# Tuning an antibody against a Streptococcus suis DUF1310 protein

The surface this antibody covers has three parts: a stretch of helix, the face of the neighbouring strands, and loop residues that include the tail of the chain. The target is a DUF1310 family protein from Streptococcus suis, possibly just one domain of it, and the binder is an Fv made of a VH and a VL chain. Every structure and binding outcome here is a computer prediction, with nothing measured in the lab.

Target: MRKIVEEQLKYLDNEALSEEGLIKTYEIDDSSIIHSPMGGISFNIFLNSDRKLRVVFELEKDSNTGKIEYSGGGYSSEVKKLVGEINND

Starting antibody: VH: QVQLVQSGAEVKKPGSSVKVSCKASGGTLSNYAVSWVRQAPGQGLEWMGGIIFISGTANYAQKFQGRVTITADESTSTAYMELSSLRSEDTAVYYCARGTVHRTLLGLLIQLKLDIWGQGTTVTVSS VL: QSALTQPASVSASPGQSITISCTGTSSGVRRLRFVSWYQQHPGKAPKLLIFDVSKRPSGVSHRFSGSKSGNTASLTISGLQAEDEADYYCASAKGDNTIVFGTGTKVTVL

Residues are numbered sequentially along each chain, not by an antibody scheme, and antibody residues are marked VH or VL.

At the outset, CDR-H3 reaches across the helix and strands. VH R103 and L105 form backbone hydrogen bonds to the target's Q8, while VH T104 and VL F34 lie against its Y11. CDR-L1 mostly meets the target's loops, including N14 and the tail from I86 to D89. Each mutant is compared with the parent, meaning the best design so far.

## 1. VH T104→V and VL G28→R

Following VH T104→V and VL G28→R, the antibody is predicted to bind less tightly. In the parent, VH T104 rests on the target's Y11 and VL G28 only grazes its D89. Valine trades threonine's hydroxyl for a methyl, and arginine adds bulk and charge where there was no side chain. The mutant has no reliable modelled pose, so either change could be responsible. The parent stays.

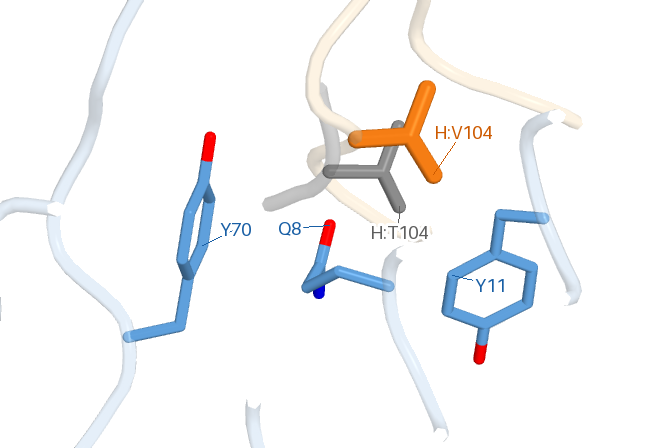
VH T104→V near the target's Q8, Y11 and Y70, with the old side chain in gray, the new one in orange and target residues in blue. These views use one predicted model apiece and draw its polar contacts as dashes; some don't hold up in repeat predictions, and the text doesn't count them.

## 2. VH T104→M and VH L105→V

Together, VH T104→M and L105→V are a setback for predicted binding. The parent's VH L105 nestles among the target's Q8 and L12 on the helix and V55, Y70, G73 and Y75 on the strands. Valine may be too short to span that space, or methionine too long beside the target's Y11. With the mutant's placement uncertain, these remain guesses, and neither change is kept.

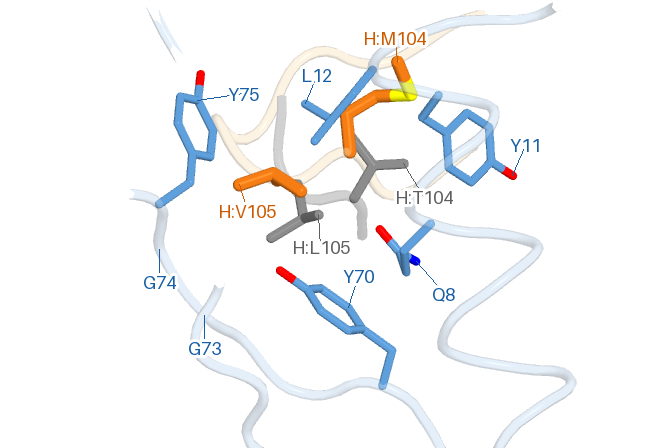
VH T104→M and L105→V laid onto the parent's pose, near the target's Q8, Y11, L12 and Y70.

## 3. VH L105→I and VH L106→F

Set against the parent, the VH L105→I and L106→F mutant comes out inferior in computed binding. VH L106 normally touches the target's L12 and N87, next to the pocket holding VH L105. Both replacements are hydrophobic, but isoleucine branches closer to the backbone and phenylalanine brings a rigid ring. No dependable pose emerges, which hints that shape matters here as well as greasiness. Both leucines stay.

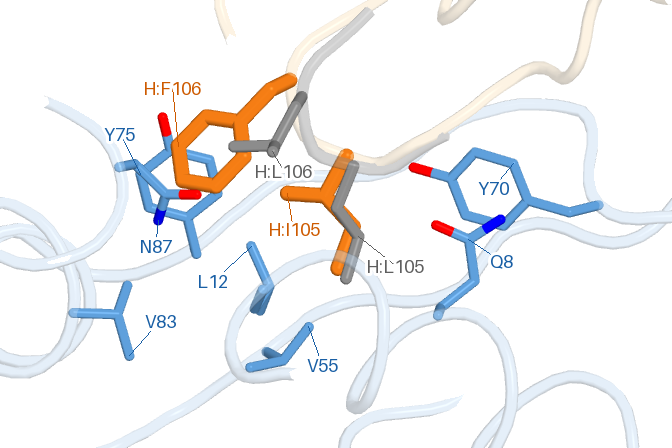
VH L105→I and L106→F among the target's L12, V55, Y70, Y75 and N87.

## 4. VH L112→P

With VH L112→P, the antibody is expected to bind more tightly. Neither leucine nor proline makes lasting contact with the target from this CDR-H3 position. Elsewhere, VH H102 gains a hydrogen bond to the target's Y11, and VL K94 loses its contact with the target's D89. Proline restricts the backbone, so it may steady the long loop in a useful shape. This mutant becomes the parent.

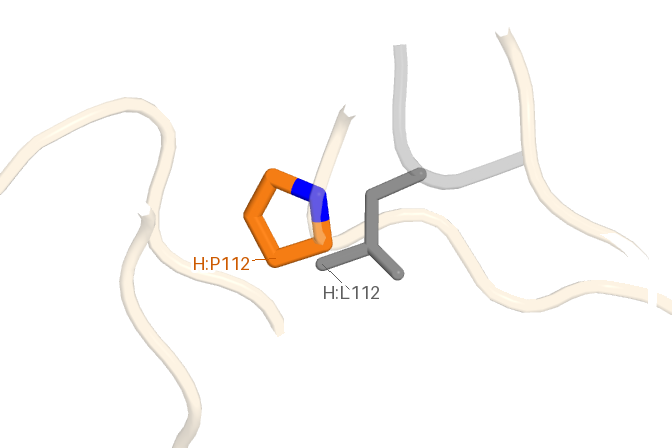
VH L112→P, with no target residue close enough to be drawn.

## 5. VH L106→W and VL G95→H

The pair VH L106→W and VL G95→H is a major setback for modelled binding. In the current parent, VH L106 sits against the target's L12 and Y75, and VL G95 in CDR-L3 makes a backbone hydrogen bond to its D89. Tryptophan could crowd the first site, or histidine could disturb a backbone shape that suits glycine. The mutant cannot be placed with confidence, and both changes are dropped.

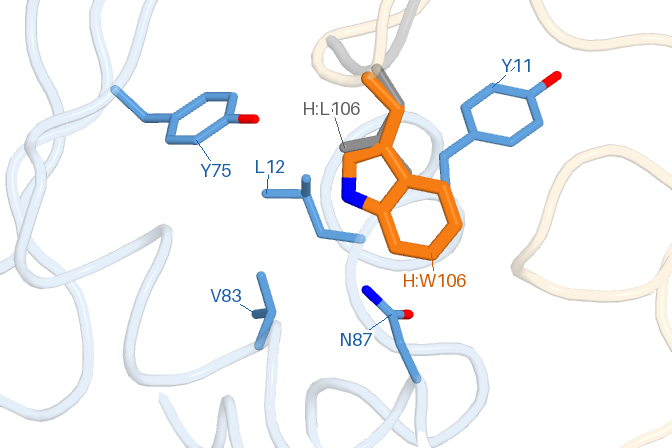
VH L106→W beside the target's Y11, L12, Y75, V83 and N87.

## 6. VL R31→H

The VL R31→H mutant is about level with the parent in predicted binding. The arginine forms a salt bridge with the target's D13 and leans on its I86, whereas histidine only brushes the target's N14, I86 and D89. Giving up the salt bridge costs little, perhaps because water competes for such charged pairs. With nothing gained, arginine stays.

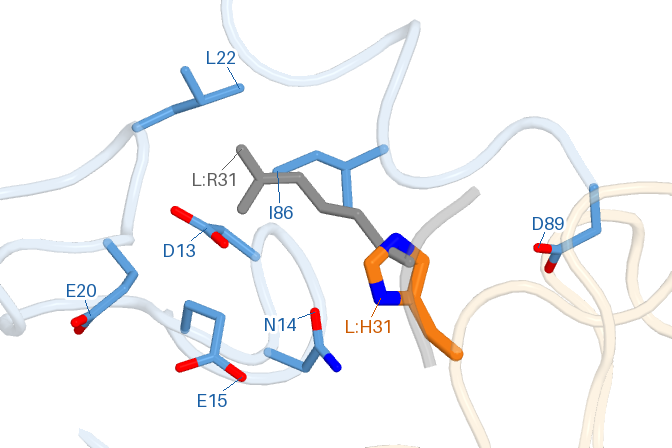
VL R31→H near the target's D13, N14, I86 and D89.

## 7. VH T104→S

After VH T104→S, the antibody is expected to bind about as tightly as the parent. Serine keeps the hydroxyl and still lies against the target's Y11, so threonine's methyl group seems dispensable. The earlier valine and methionine came with other changes, so we cannot conclude that the hydroxyl is required. Threonine is retained.

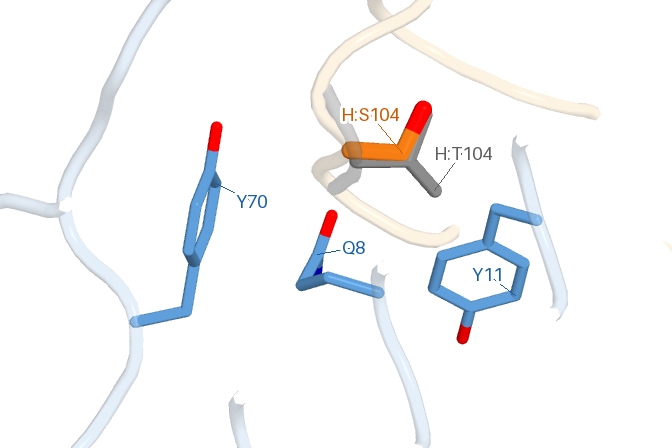
VH T104→S next to the target's Q8, Y11 and Y70.

## 8. VH T100→E and VL V29→L

Introduced together, VH T100→E and VL V29→L improve predicted binding. VH position 100, in CDR-H3, has no persistent target contact before or after. VL position 29 goes from skimming the target's D89 to skimming its E85 and I86. Nearby, VL R33 swaps a hydrogen bond to the backbone of the target's I86 for one to that of Y11. These small shifts do not clearly explain the gain or show which change supplies it. Both go into the new parent.

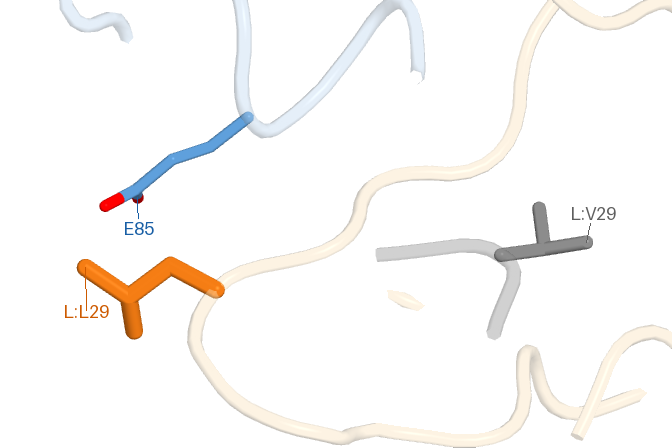
VL V29→L near the target's E85, with the old binder laid onto the new pose.

## 9. VL L29→V and VL R30→F

Compared with the parent, the VL L29→V and R30→F mutant is superior in modelled binding. The old residues make only glancing contact with the target's tail. Now the restored VL V29 lightly touches the target's N14, and VL F30 and G28 both form backbone hydrogen bonds to it. VL R33 settles against the target's K10, while VL R31 leaves its I86. VH L106 exchanges the target's Y75 for Y11, and VH H102 loses some close contact with Y11.

CDR-L1 appears to shift from the tail toward the helix. Since the new bonds use the antibody's backbone, the benefit may come from loop shape more than from the phenylalanine ring itself. Both changes are carried forward.

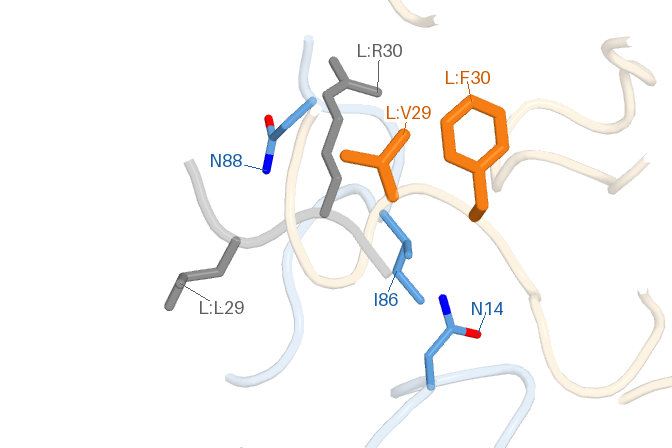
VL L29→V and R30→F near the target's N14, I86 and N88, with the old binder laid onto the new pose.

## 10. VH G99→S and VH R103→P

Following VH G99→S and R103→P, the antibody is predicted to bind far less tightly. VH R103 makes a backbone hydrogen bond to the target's Q8 and lies along its Y70 and S71. Proline keeps only the Y70 contact. VH T104 gains a backbone bond to the target's Y70, but VL S2 and G28 lose their bonds to its D89 and N14, respectively.

Proline's constrained backbone, which lacks an amide hydrogen, is a plausible cause. However, VH position 99 could reshape the loop even though neither glycine nor serine steadily touches the target. The parent stands.

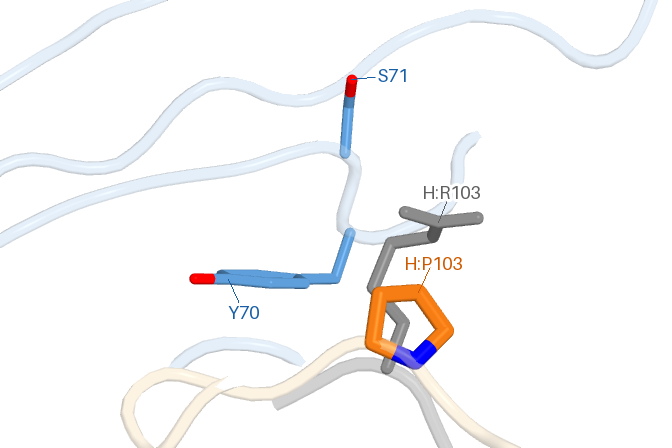
VH R103→P beside the target's Y70 and S71.

## 11. VH R103→P and VH L105→P

VH R103→P combined with L105→P deals a heavy blow to computed binding. Both original residues hydrogen-bond to the target's Q8 through their backbones, and in this parent VH L105 also contacts the target's L12, V55, F57, Y70, G73 and G74. The prolines probably distort this segment and leave the pocket underfilled, though there is no trustworthy pose to confirm it. Neither is kept.

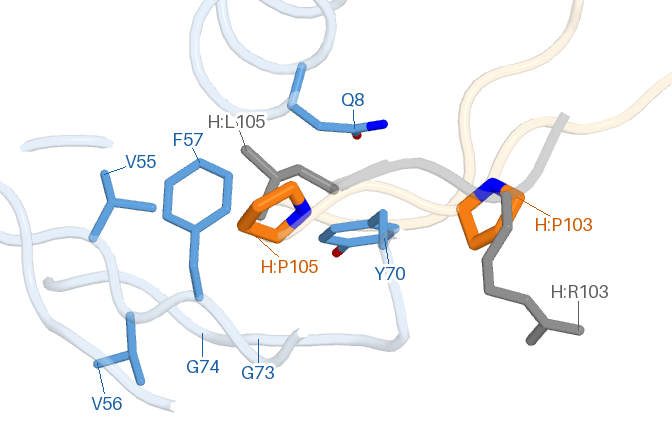
VH R103→P and L105→P near the target's Q8, V55, F57 and Y70.

## 12. VH L105→W

Against the parent, the VH L105→W mutant is far inferior in predicted binding. This time the leucine is the only residue replaced, and its fit between the target's helix and strands gives way to no clear pose at all. Tryptophan's double ring is likely too bulky for the space bounded by the target's L12, V55, F57 and Y70. Leucine stays.

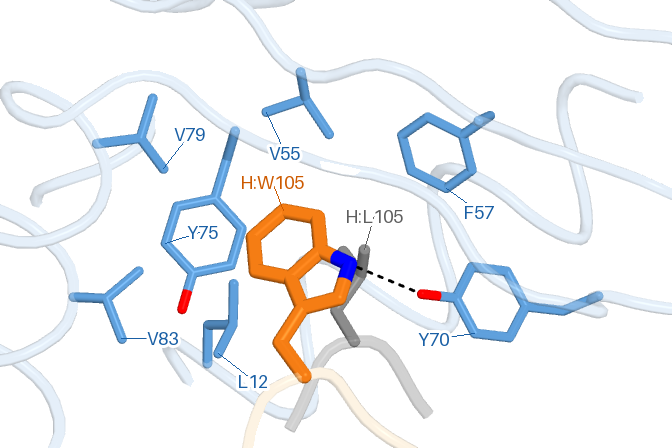
VH L105→W amid the target's L12, V55, F57, Y70 and Y75.

## 13. VH L105→Y and VH L106→F

With VH L105→Y and L106→F, the antibody is expected to bind much more weakly. The parent's leucines flank the target's L12, with VH L106 also touching its Y11. Two aromatic rings may overfill this region, and tyrosine brings a hydroxyl into largely nonpolar surroundings. The binding position is unresolved, and the parent is unchanged.

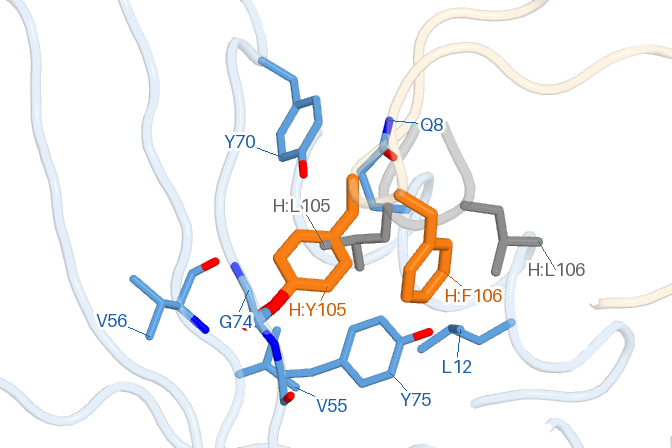
VH L105→Y and L106→F around the target's Q8, L12, V55, Y70 and Y75.

## 14. VH R103→I and VH L105→Y

Made together, VH R103→I and L105→Y are a large setback for modelled binding. Isoleucine replaces the long side chain that runs past the target's Y70 and S71, and tyrosine again replaces the pocket leucine. No convincing pose results. The tyrosine is a natural suspect, shared with the previous mutant, but isoleucine may contribute too. Both are discarded.

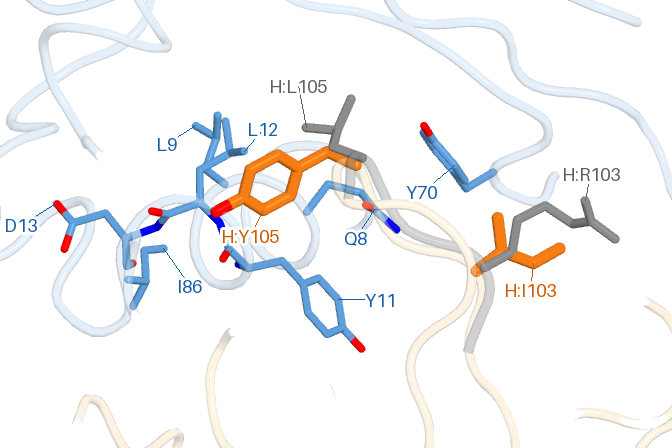
VH R103→I and L105→Y laid onto the parent's pose, near the target's Q8, Y11, L12 and Y70.

## 15. VH L105→V and VL R31→L

The VH L105→V and VL R31→L mutant falls far below the parent in predicted binding. Valine keeps the backbone bond to the target's Q8 and still touches Q8 and L12, but it no longer reaches the strands. VH R103 also loses its bond to the target's Q8, and VH L106 its contact with L12.

VL L31 sits more firmly against the target's Y11 and N14 than the arginine did, yet the pair still loses. An underfilled pocket is the likelier explanation, although the changes are not separated. The parent stays.

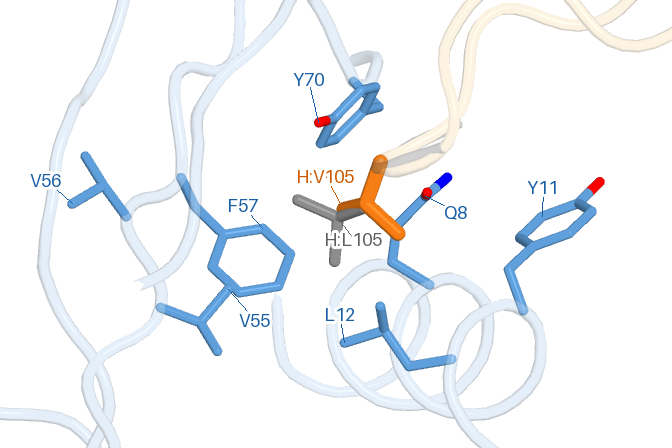
VH L105→V near the target's Q8, L12, V55, F57 and Y70.

## What this target wants from a binder

The best design is mutant 9, which is predicted to bind far better than the starting antibody and has a confidently modelled interface. Its net changes are VH T100→E, VH L112→P and VL R30→F.

Final antibody: VH: QVQLVQSGAEVKKPGSSVKVSCKASGGTLSNYAVSWVRQAPGQGLEWMGGIIFISGTANYAQKFQGRVTITADESTSTAYMELSSLRSEDTAVYYCARGEVHRTLLGLLIQPKLDIWGQGTTVTVSS VL: QSALTQPASVSASPGQSITISCTGTSSGVFRLRFVSWYQQHPGKAPKLLIFDVSKRPSGVSHRFSGSKSGNTASLTISGLQAEDEADYYCASAKGDNTIVFGTGTKVTVL

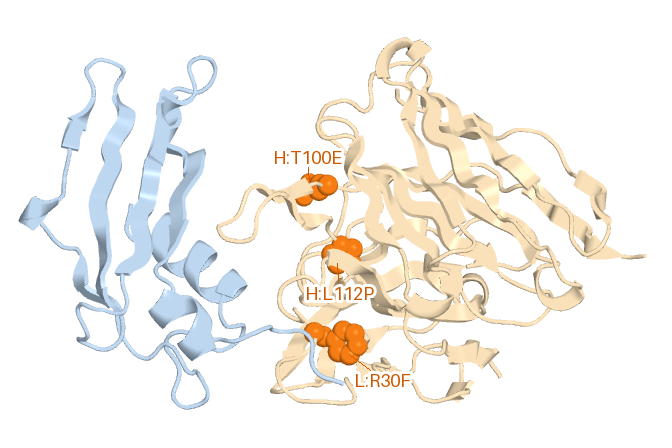
The final complex, with the target in pale blue, the antibody in pale orange and side chains that differ from the start as orange spheres.

The predictions favor leucine at VH 105, long enough to reach from the target's Q8 and L12 to its strands without the bulk of a ring. They also favor keeping VH R103, which shares the backbone bonding to the target's Q8, and VH L106 beside its L12. The target's Y11 is another hub, hydrogen-bonded by VH H102 and surrounded by VH T104, L106, L109 and VL F34. A small threonine or serine suits VH 104.

In VL, the favored arrangement has G28, F30 and R33 hydrogen-bonded to the target's N14, with R33 also holding its K10. VL S2 and K94 meet the target's D89 through a hydrogen bond and a salt bridge, while VL 31 tolerates histidine as well as arginine.

The changes to avoid are replacements of VH L105, aromatic rings at VH 106 and proline at VH 103, bearing in mind that most were tried only in pairs. The predicted gains come from positions with little or no initial contact, including a proline at VH 112, which suggests preserving the tip of CDR-H3 and adjusting the loops around it.